# What Makes a Minibinder Suit the BshC Coiled-Coil Domain

The target is the bacterial bacillithiol biosynthesis BshC C-terminal coiled-coil domain-containing protein; the stretch used here may be just one domain of it. The binder is a minibinder of 68 residues.

Target sequence: MLKNLTALLPRALVLAAFCACPMAQAQAQAQVQTSAPSRIGFVFTERLMTESKLAKTADARIEAEFSKRQKAIKDMLARLKTMSEKFDADNAGLVEPERTKRYRELAELEKDVQRTQREFNEDLLQRKSEERANIAQKAYKLIELIAEQEKLDVVLQESAWSSPRIDITDKIIKLLDK

Starting binder sequence: SKRDRLRRIARQARSNPRRAADDLLELIDDIDDDDDADDDDIFAIYNFASFIATAIRRRFRRRRAARR

Folding the sequences together gives this model.
């Protein structure tokens, strides 16, 4: 069964990107206080989509549903192969109405394989996209909550590098998994 | 490797689609038993079933045309 379906579905993560917050600026006027530096959080979005219990549970449910369809594709290919062999073995003895019927049955099973595979691919993509959107929606609310609680000015999801000190990913995962 | 086996199956699919089907079904059985199989390999292997199905049907196209 496909356990890491995100590698097979090259869709971008849905989480909204926040612009980088302006750096804290010293005020030009002579004040006895300076403004505090901007406070930045960072979240590894892919970790939310793969490591949370919510994500793992969704992946297991999707795998169980699609395992049945994979078995159906396997069984249909085996049937098509067997039908093809039997048609060749019987062919010299078939009359035209029966030969035409056999070809139609084989062609219909081939169409069934094609349809089942196409529907599997489309449905899997849609189910993965729906689940990632569901996680993203819940994560966005929790990121906002944490940002308010910790007085963050921005939470980034992309950077060339980030300090572990500003990484709130584990905190978000714990809240997602409540 | 499973990727190499799939490539061999792909090379024979047009000339001998039934043998390709047998080899793909065996590869599917092997990958179903392999808990550590790469998801990209699993997806590619199962999706190849549709190409083999078409190859099997195409061998009968000439026979159908001859009956017209």
């Amino acid at each position: 069964m496909l356990k890491n379906l995100t590698a097979l579905l090259p869709r971008a993560l849905v989480l909204a990107a926040f612009c980088a917050c302006p750096m804290a600026q010293a005020q030009a006027q002579a004040q006895v206080q300076t403004s505090a530096p901007s406070r930045i959080g960072f979240v590894f979005t892919e970790r939310l989509m793969t490591e949370s219990k919510l994500a793992k549970t969704a992946d297991a449910r999707i795998e169980a549903e699609f395992s049945k369809r994979q078995k159906a594709i396997k069984d249909m290919l085996a049937r098509l192969k067997t039908m093809s062999e039997k048609f060749d073995a019987d062919n010299a003895g078939l009359v035209e109405p029966e030969r035409t019927k056999r070809y139609r049955e084989l062609a219909e099973l081939e169409k069934d394989v094609q349809r089942t595979q196409r529907e599997f691919n489309e449905d899997l993509l849609q189910r993965k996209s729906e689940e990632r959107a569901n996680i993203a929606q819940k994560a966005y609310k929790l990121i906002e909550l944490i940002a308010e609680q910790e007085k963050l000015d921005v939470v980034l999801q992309e950077s060339a590098w980030s300090s572990p000190r500003i990484d709130i990913t584990d905190k978000i995962i714990k809240l997602l998994d409540k | 490797s499973k990727r190499d086996r799939l490539r061999r199956i792909a090379r024979q699919a047009r000339s001998n689609p039934r043998r390709a089907a047998d080899d793909l079904l065996e590869l599917i059985d092997d990958i179903d038993d392999d808990d550590d199989a790469d998801d990209d390999d699993i997806f590619a292997i199962y999706n190849f079933a549709s190409f083999i199905a078409t190859a099997i049907r195409r061998r009968f196209r000439r026979r159908r045309a001859a009956r017209r």

The binding site lies on helical parts of the target, from Glu63 to Asn91 and from Arg99 to Lys128. It mixes greasy residues, such as Leu77, Val113 and Leu124, with charged ones, such as Lys74, Lys81, Asp88 and Glu110. The binder meets it mostly with its second and third helices.

Structures and outcomes alike are computed, not measured: each effect on binding is a call drawn from how a structure prediction model rated the interface. Each variant below is compared with the baseline, meaning the best design up to that point.

## 1. Tyr46→Asn and Phe60→Ala

Are Tyr46→Asn and Phe60→Ala, both on the binder's helix 3, expected to be affinity-enhancing or affinity-reducing together?

Expected to be enhancing, and plainly so. Both substitutions carry forward into the new baseline. Binder Tyr46 packs against target Gln70; Asn46 hydrogen-bonds to Gln70 instead and also packs on Phe120. Binder Phe60 rests on target Ser84, Phe87, Asp88, Tyr103 and Leu106, and Ala60 keeps only Phe87, Tyr103 and Leu106. A likely reason for the gain is that asparagine's polar side chain suits polar Gln70, but the two changes came together, so neither can claim the credit.

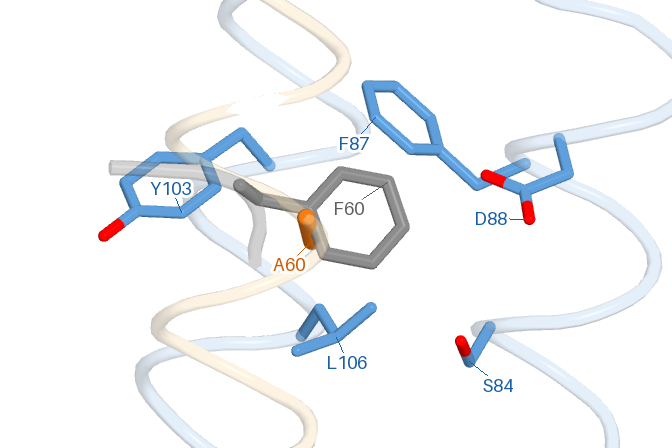
Phe60→Ala in close-up, with the old side chain in gray, the new one in orange and target residues Ser84, Phe87, Asp88, Tyr103 and Leu106 in blue. Here and below, any dashes link polar atoms that lie close in one sampled model; the text counts only contacts that most of the models share.

## 2. Leu24→Lys and Arg64→Gln

Would the variant with Leu24→Lys and Arg64→Gln bind the target weaker than the baseline, or stronger?

Weaker, most likely, and by a wide margin; the baseline is unchanged. Leu24, on binder helix 2, has only a marginal contact with target Leu77. Arg64, on helix 3, packs on target Phe87, Arg99 and Tyr103. With both replaced, the model can no longer place the binder reliably, so there are no new contacts to read. Lysine would bring a charge close to greasy Leu77, which may be part of the trouble, though this pair alone can't separate the two changes.

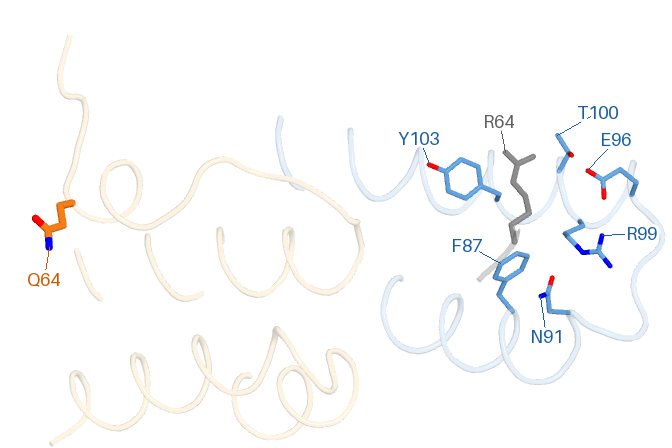
Arg64→Gln laid onto the earlier design's pose, with target residues Phe87, Asn91, Glu96, Arg99, Thr100 and Tyr103.

## 3. Ala21→Gly and Ile45→Lys

Do Ala21→Gly on helix 2 and Ile45→Lys on helix 3 weaken or strengthen predicted binding to the target?

They weaken it, severely, and the baseline stays put. Binder Ala21 packs on target Leu77 and Lys81, while Ile45 only grazes target Gln70. The variant yields no dependable placement, so what Gly21 and Lys45 would touch is unknown. Glycine has no side chain to fill Ala21's place, and lysine swaps a greasy residue for a charged one. Either could plausibly hurt, and the contacts don't say which does.

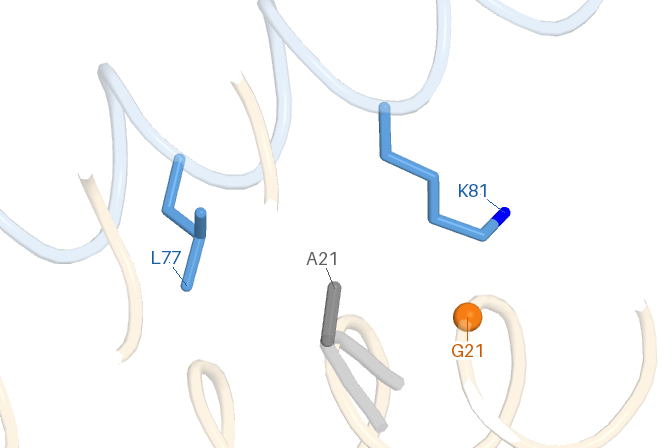
Ala21→Gly laid onto the earlier design's pose, with target residues Leu77 and Lys81.

## 4. Ile52→Leu and Arg64→Lys

True or false: compared with the baseline, Ile52→Leu and Arg64→Lys, both on helix 3, change predicted binding to the target very little?

True, so the baseline is kept as it is. Leu52 has the same slight contact with target Leu77 that Ile52 had. Lys64 keeps Arg64's packing on target Phe87, Arg99 and Tyr103 and adds Thr100. Elsewhere, binder Ala21 loses Lys81, and both Arg57 and Ala60 lose Leu106. Both swaps are conservative, one greasy for greasy and one positive for positive, which probably explains the small effect.

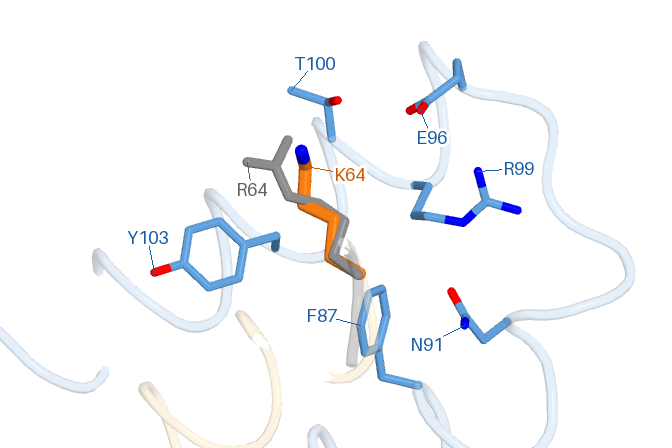
Arg64→Lys in close-up, with target residues Phe87, Asn91, Glu96, Arg99, Thr100 and Tyr103.

## 5. Leu24→Lys and Arg67→Lys

Is the pairing of Leu24→Lys with Arg67→Lys, in a binder loop, expected to be affinity-enhancing or affinity-reducing?

Expected to be reducing, by a large amount; the baseline does not move. In the baseline, Leu24 lies at the edge of target Leu77, and Arg67 packs on target Arg99. The predicted complex again loses its definition, leaving no contacts to compare. Arg67→Lys preserves the positive charge, so Lys24 is the likelier culprit. It has now appeared in two variants with different partners, and both fare far worse, although neither tests it alone.

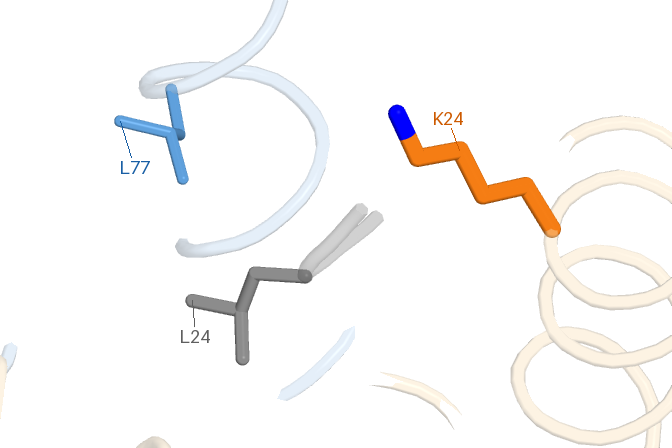
Leu24→Lys laid onto the earlier design's pose, with target residue Leu77.

## 6. Asp36→Lys and Ala53→Arg

Would a variant carrying Asp36→Lys, in a loop, and Ala53→Arg, on helix 3, bind the target weaker than the baseline, or stronger?

Weaker, most likely, and again the drop is large. The baseline remains. Binder Asp36 has no lasting contact with the target, whereas Ala53 packs on target Val113. No trustworthy pose emerges for the variant. A long, charged arginine is a poor match for the place where small Ala53 meets greasy Val113, which is a reasonable suspicion rather than a proven cause, since Asp36 changed as well.

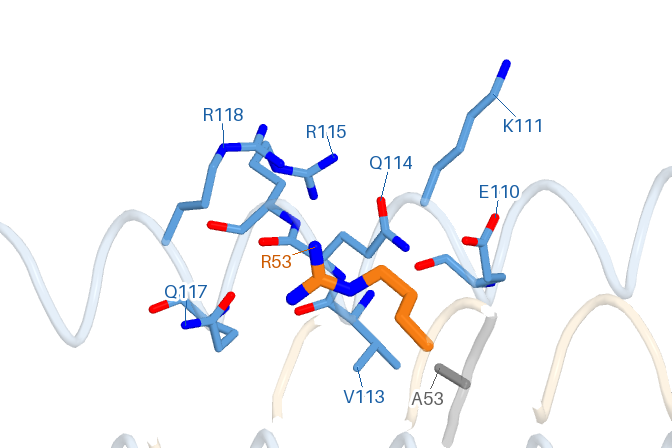
Ala53→Arg laid onto the earlier design's pose, with target residues Glu110, Lys111, Val113, Gln114, Arg115, Gln117 and Arg118.

## 7. Asp32→Trp and Phe43→Ile

Do Asp32→Trp on helix 2 and Phe43→Ile on helix 3 weaken or strengthen predicted binding to the target?

They strengthen it, clearly, and both enter the baseline. Binder Asp32 has no steady partner on the target, but Trp32 packs on Glu63, Phe66, Ser67 and Gln70. Phe43 packs on target Asn121, Leu124 and Leu125; Ile43 keeps Asn121 and Leu125 but gives up Leu124. Binder Ile28 also gains Gln70, and Arg64 gains Thr100. The new aromatic surface against Phe66 probably helps, though the pair was never split.

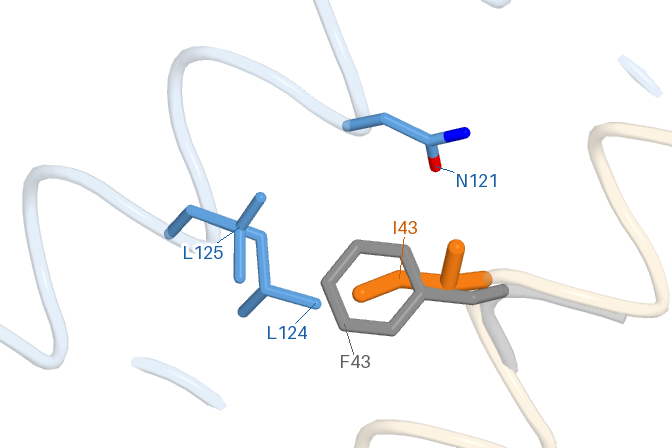
Phe43→Ile in close-up, with target residues Asn121, Leu124 and Leu125.

## 8. Arg59→His and Ala66→Leu

True or false: compared with the baseline, Arg59→His and Ala66→Leu, both on helix 3, change predicted binding to the target very little?

True; the baseline stands. Binder Arg59 forms a salt bridge with target Asp88, and His59 replaces it with a hydrogen bond to the same residue. Position 66 has no steady target contact with either side chain. Keeping a polar link to Asp88 may be enough to hold the prediction level.

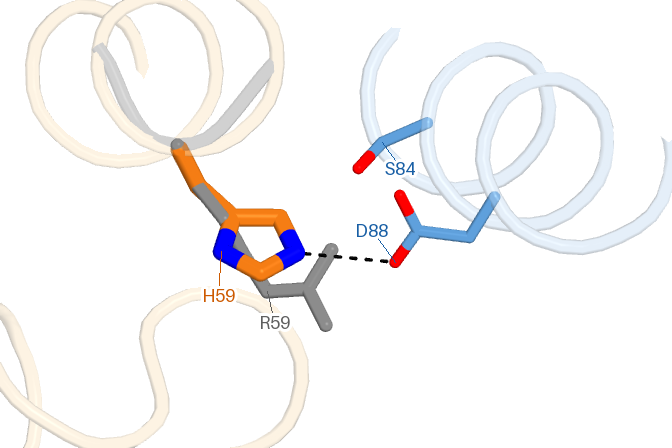
Arg59→His in close-up, with target residues Ser84 and Asp88.

## 9. Arg58→Lys and Ala66→Leu

Are Arg58→Lys and Ala66→Leu, both on helix 3, expected to be affinity-enhancing or affinity-reducing?

Expected to be neither, so the baseline is unchanged. Neither binder position steadily touches the target, before or after the substitutions. With no contact to gain or lose, a flat result is what one would expect.

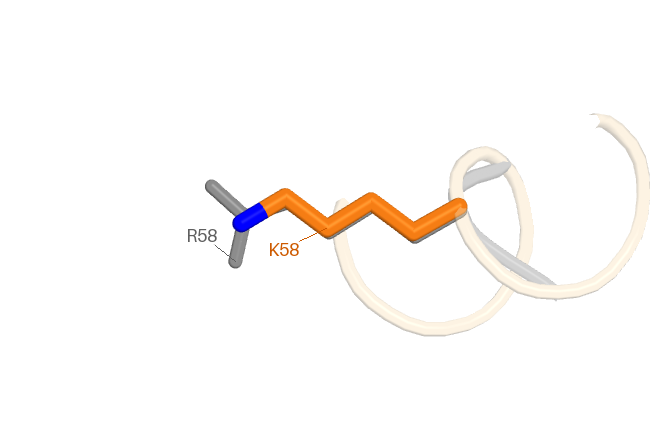
Arg58→Lys in close-up, where no target residue is close enough to be drawn.

## 10. Arg61→Ala and Ala66→Leu

Would the variant with Arg61→Ala and Ala66→Leu, again on helix 3, bind the target weaker than the baseline, or stronger?

Probably neither; the two look roughly equal, and the baseline is kept. Binder Arg61 packs on target Tyr103, and so does the much smaller Ala61. Leu66, like Ala66, has no steady target contact. Binder Arg67 picks up a salt bridge with target Glu96, yet the overall prediction doesn't rise. The surviving contact with Tyr103 suggests that arginine's extra length matters little here.

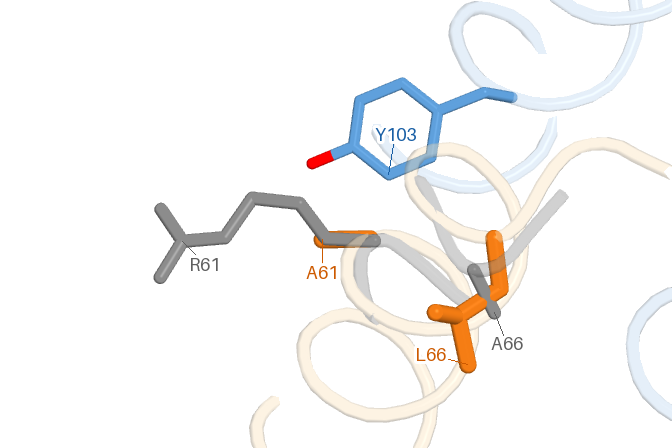
Arg61→Ala and Ala66→Leu in close-up, with target residue Tyr103.

## 11. Arg18→Pro and Leu24→Tyr

Do Arg18→Pro and Leu24→Tyr, both on helix 2, weaken or strengthen predicted binding to the target?

They weaken it, plainly though not drastically, and the baseline holds. Binder Arg18 packs on target Lys81, Ser84 and Glu85, hydrogen-bonds to Ser84's side chain and backbone, and forms a salt bridge with Asp88. Pro18 retains only Glu85. Tyr24, meanwhile, packs more firmly on target Leu77 than Leu24 did. Losing arginine's charge and hydrogen bonds is the likeliest reason for the decline, but Tyr24 can't be cleared from this pair.

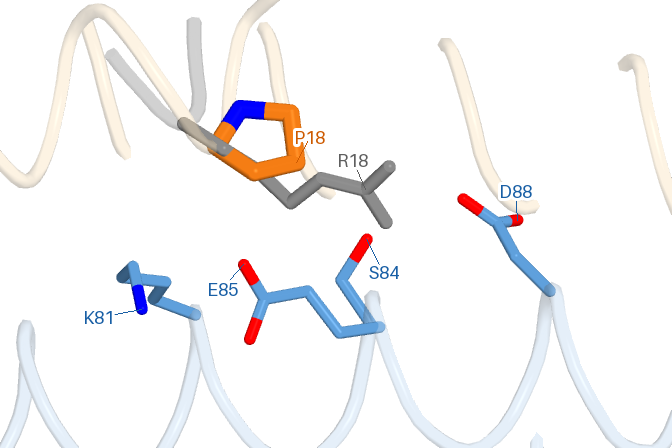
Arg18→Pro in close-up, with target residues Lys81, Ser84, Glu85 and Asp88.

## 12. Arg61→Ala and Arg64→Gly

True or false: compared with the baseline, Arg61→Ala and Arg64→Gly, both on helix 3, change predicted binding to the target very little?

True, and the baseline stays. Ala61 still packs on target Tyr103. Binder Arg64 packs on target Phe87, Arg99, Thr100 and Tyr103 and hydrogen-bonds to Thr100, while Gly64 keeps little more than a brush with Arg99. The contacts alone don't explain why so large a loss costs so little.

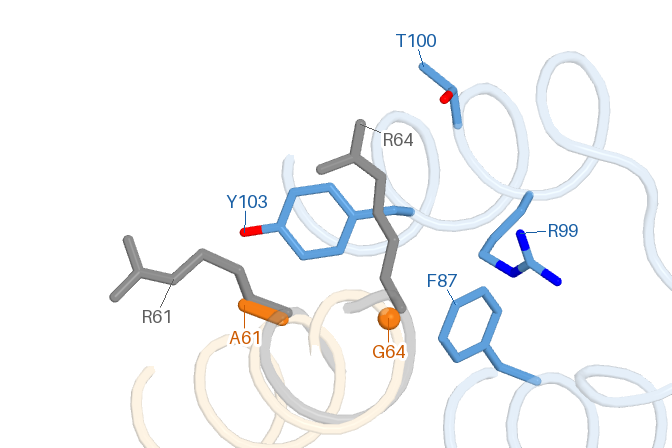
Arg64→Gly and Arg61→Ala in close-up, with target residues Phe87, Arg99, Thr100 and Tyr103.

## 13. Leu25→Ile and Arg59→His

Is the combination of Leu25→Ile on helix 2 and Arg59→His on helix 3 expected to be affinity-enhancing or affinity-reducing?

Expected to be neither; the baseline is retained. Ile25 packs on target Lys74, Leu77 and Ala78, just as Leu25 does. His59 again trades the salt bridge with target Asp88 for a hydrogen bond. Isoleucine and leucine are similar in size and equally greasy, which fits the unchanged packing.

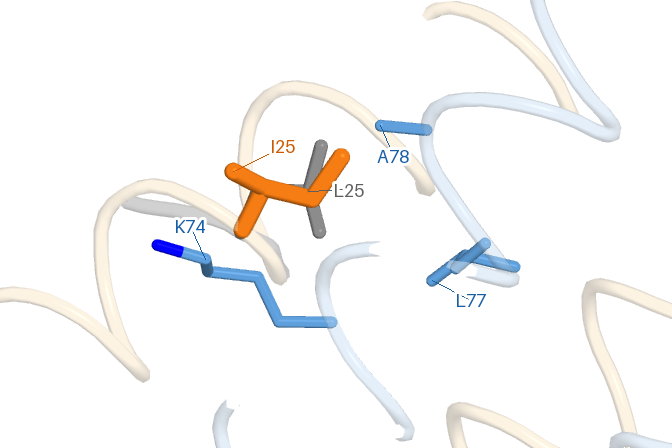
Leu25→Ile in close-up, with target residues Lys74, Leu77 and Ala78.

## 14. Gln12→Gly and Ala49→Val

Would a variant with Gln12→Gly, on helix 1, and Ala49→Val, on helix 3, bind the target weaker than the baseline, or stronger?

Probably neither; they come out about level, and the baseline is not replaced. Binder position 12 has no steady target contact either way. Ala49 lies only at the fringe of target Ile73, Leu77 and Val113, while the larger Val49 packs on Ile73 and Leu77. The backbone of binder Ile43 also gains a hydrogen bond to Asn121, and Arg64 loses Thr100. Why the added packing brings no predicted benefit isn't clear from the contacts.

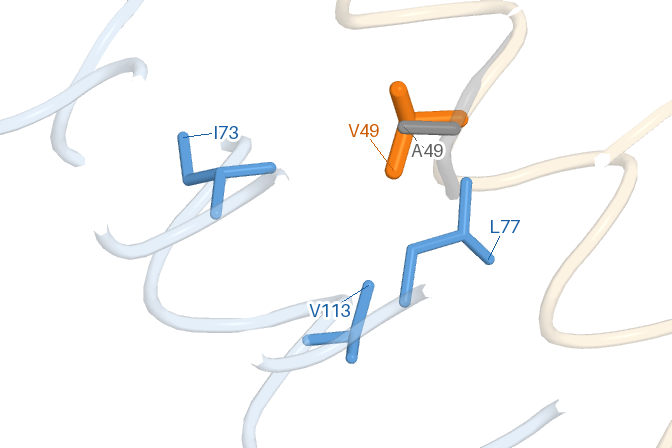
Ala49→Val in close-up, with target residues Ile73, Leu77 and Val113.

## 15. Asp22→Glu and Leu24→Ala

Do Asp22→Glu and Leu24→Ala, both on helix 2, weaken or strengthen predicted binding to the target?

Neither; it's steady, and the baseline remains. Binder Asp22 packs on target Lys81 and forms a salt bridge with it, whereas Glu22 has only a faint contact there. Ala24 keeps the same marginal touch on target Leu77 as Leu24. Glutamate's negative charge still suits a site near Lys81, which may soften the loss.

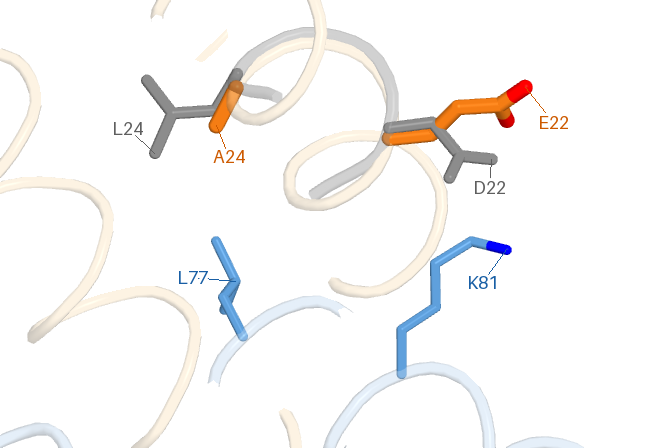
Asp22→Glu and Leu24→Ala in close-up, with target residues Leu77 and Lys81.

## 16. Ile28→Arg and Arg64→Gln

True or false: compared with the baseline, Ile28→Arg on helix 2 and Arg64→Gln on helix 3 change predicted binding to the target very little?

False; binding is predicted to deteriorate, plainly, and the baseline survives. Binder Ile28 packs on target Gln70 and Lys74, but Arg28 keeps only Lys74. Gln64 retains most of Arg64's contacts, including the hydrogen bond to Thr100. Nearby, binder Asp29 loses its salt bridge with Lys74, and Trp32 loses Glu63 and Phe66, while Asn46 gains a hydrogen bond to Asn121. A positive arginine beside positive Lys74 is a probable cause, though the pair isn't separated.

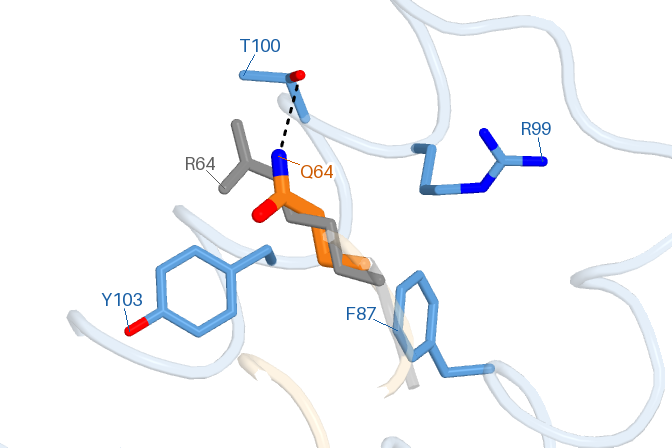
Arg64→Gln in close-up, with target residues Phe87, Arg99, Thr100 and Tyr103.

## The best design and what this target wants

The best design combines Tyr46→Asn, Phe60→Ala, Asp32→Trp and Phe43→Ile, and is predicted to bind better than the starting binder.

Best binder sequence: SKRDRLRRIARQARSNPRRAADDLLELIDDIWDDDDADDDDIIAINNFASFIATAIRRRARRRRAARR

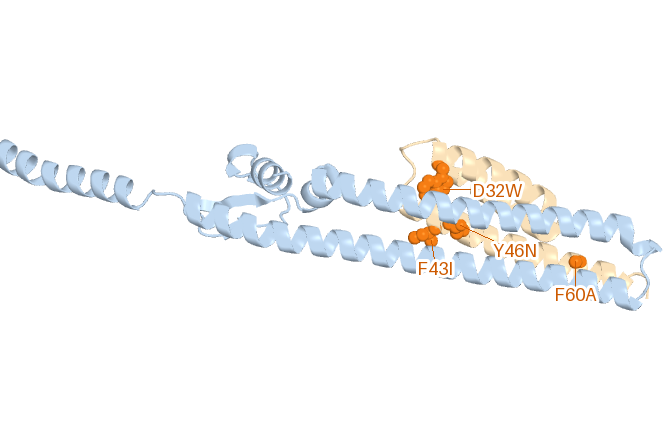
The whole complex, with the target in pale blue, the binder in pale orange and the side chains that differ from the start as orange spheres.

The predictions favor a greasy strip on binder helix 2. Leucine or isoleucine serves at position 25 against target Leu77 and Ala78, isoleucine suits position 28, and tryptophan at 32 reaches Phe66. On helix 3, isoleucine at 43 and asparagine at 46 belong to the favored design, though each arrived with a partner.

Charge should match the target. Arg18 faces Asp88, and Asp22 and Asp29 face Lys81 and Lys74. On helix 3, Arg57 pairs with Glu110, while Asn47, Ser50 and Thr54 hydrogen-bond to Gln117, Gln114 and Glu110, among others. Asp29, Asn47, Ser50, Thr54 and Arg57 were never varied, so their value is read from contacts alone.

Some positions look forgiving: 59 accepts histidine, 61 accepts alanine, and 64 accepts lysine or even glycine. Position 24 tolerates alanine, but lysine there is best avoided. The predictions also caution against arginine at 53 or 28 and proline at 18, with the reservation that each was tested alongside another change. Ala21→Gly and Ile45→Lys failed together, so which one to avoid remains open.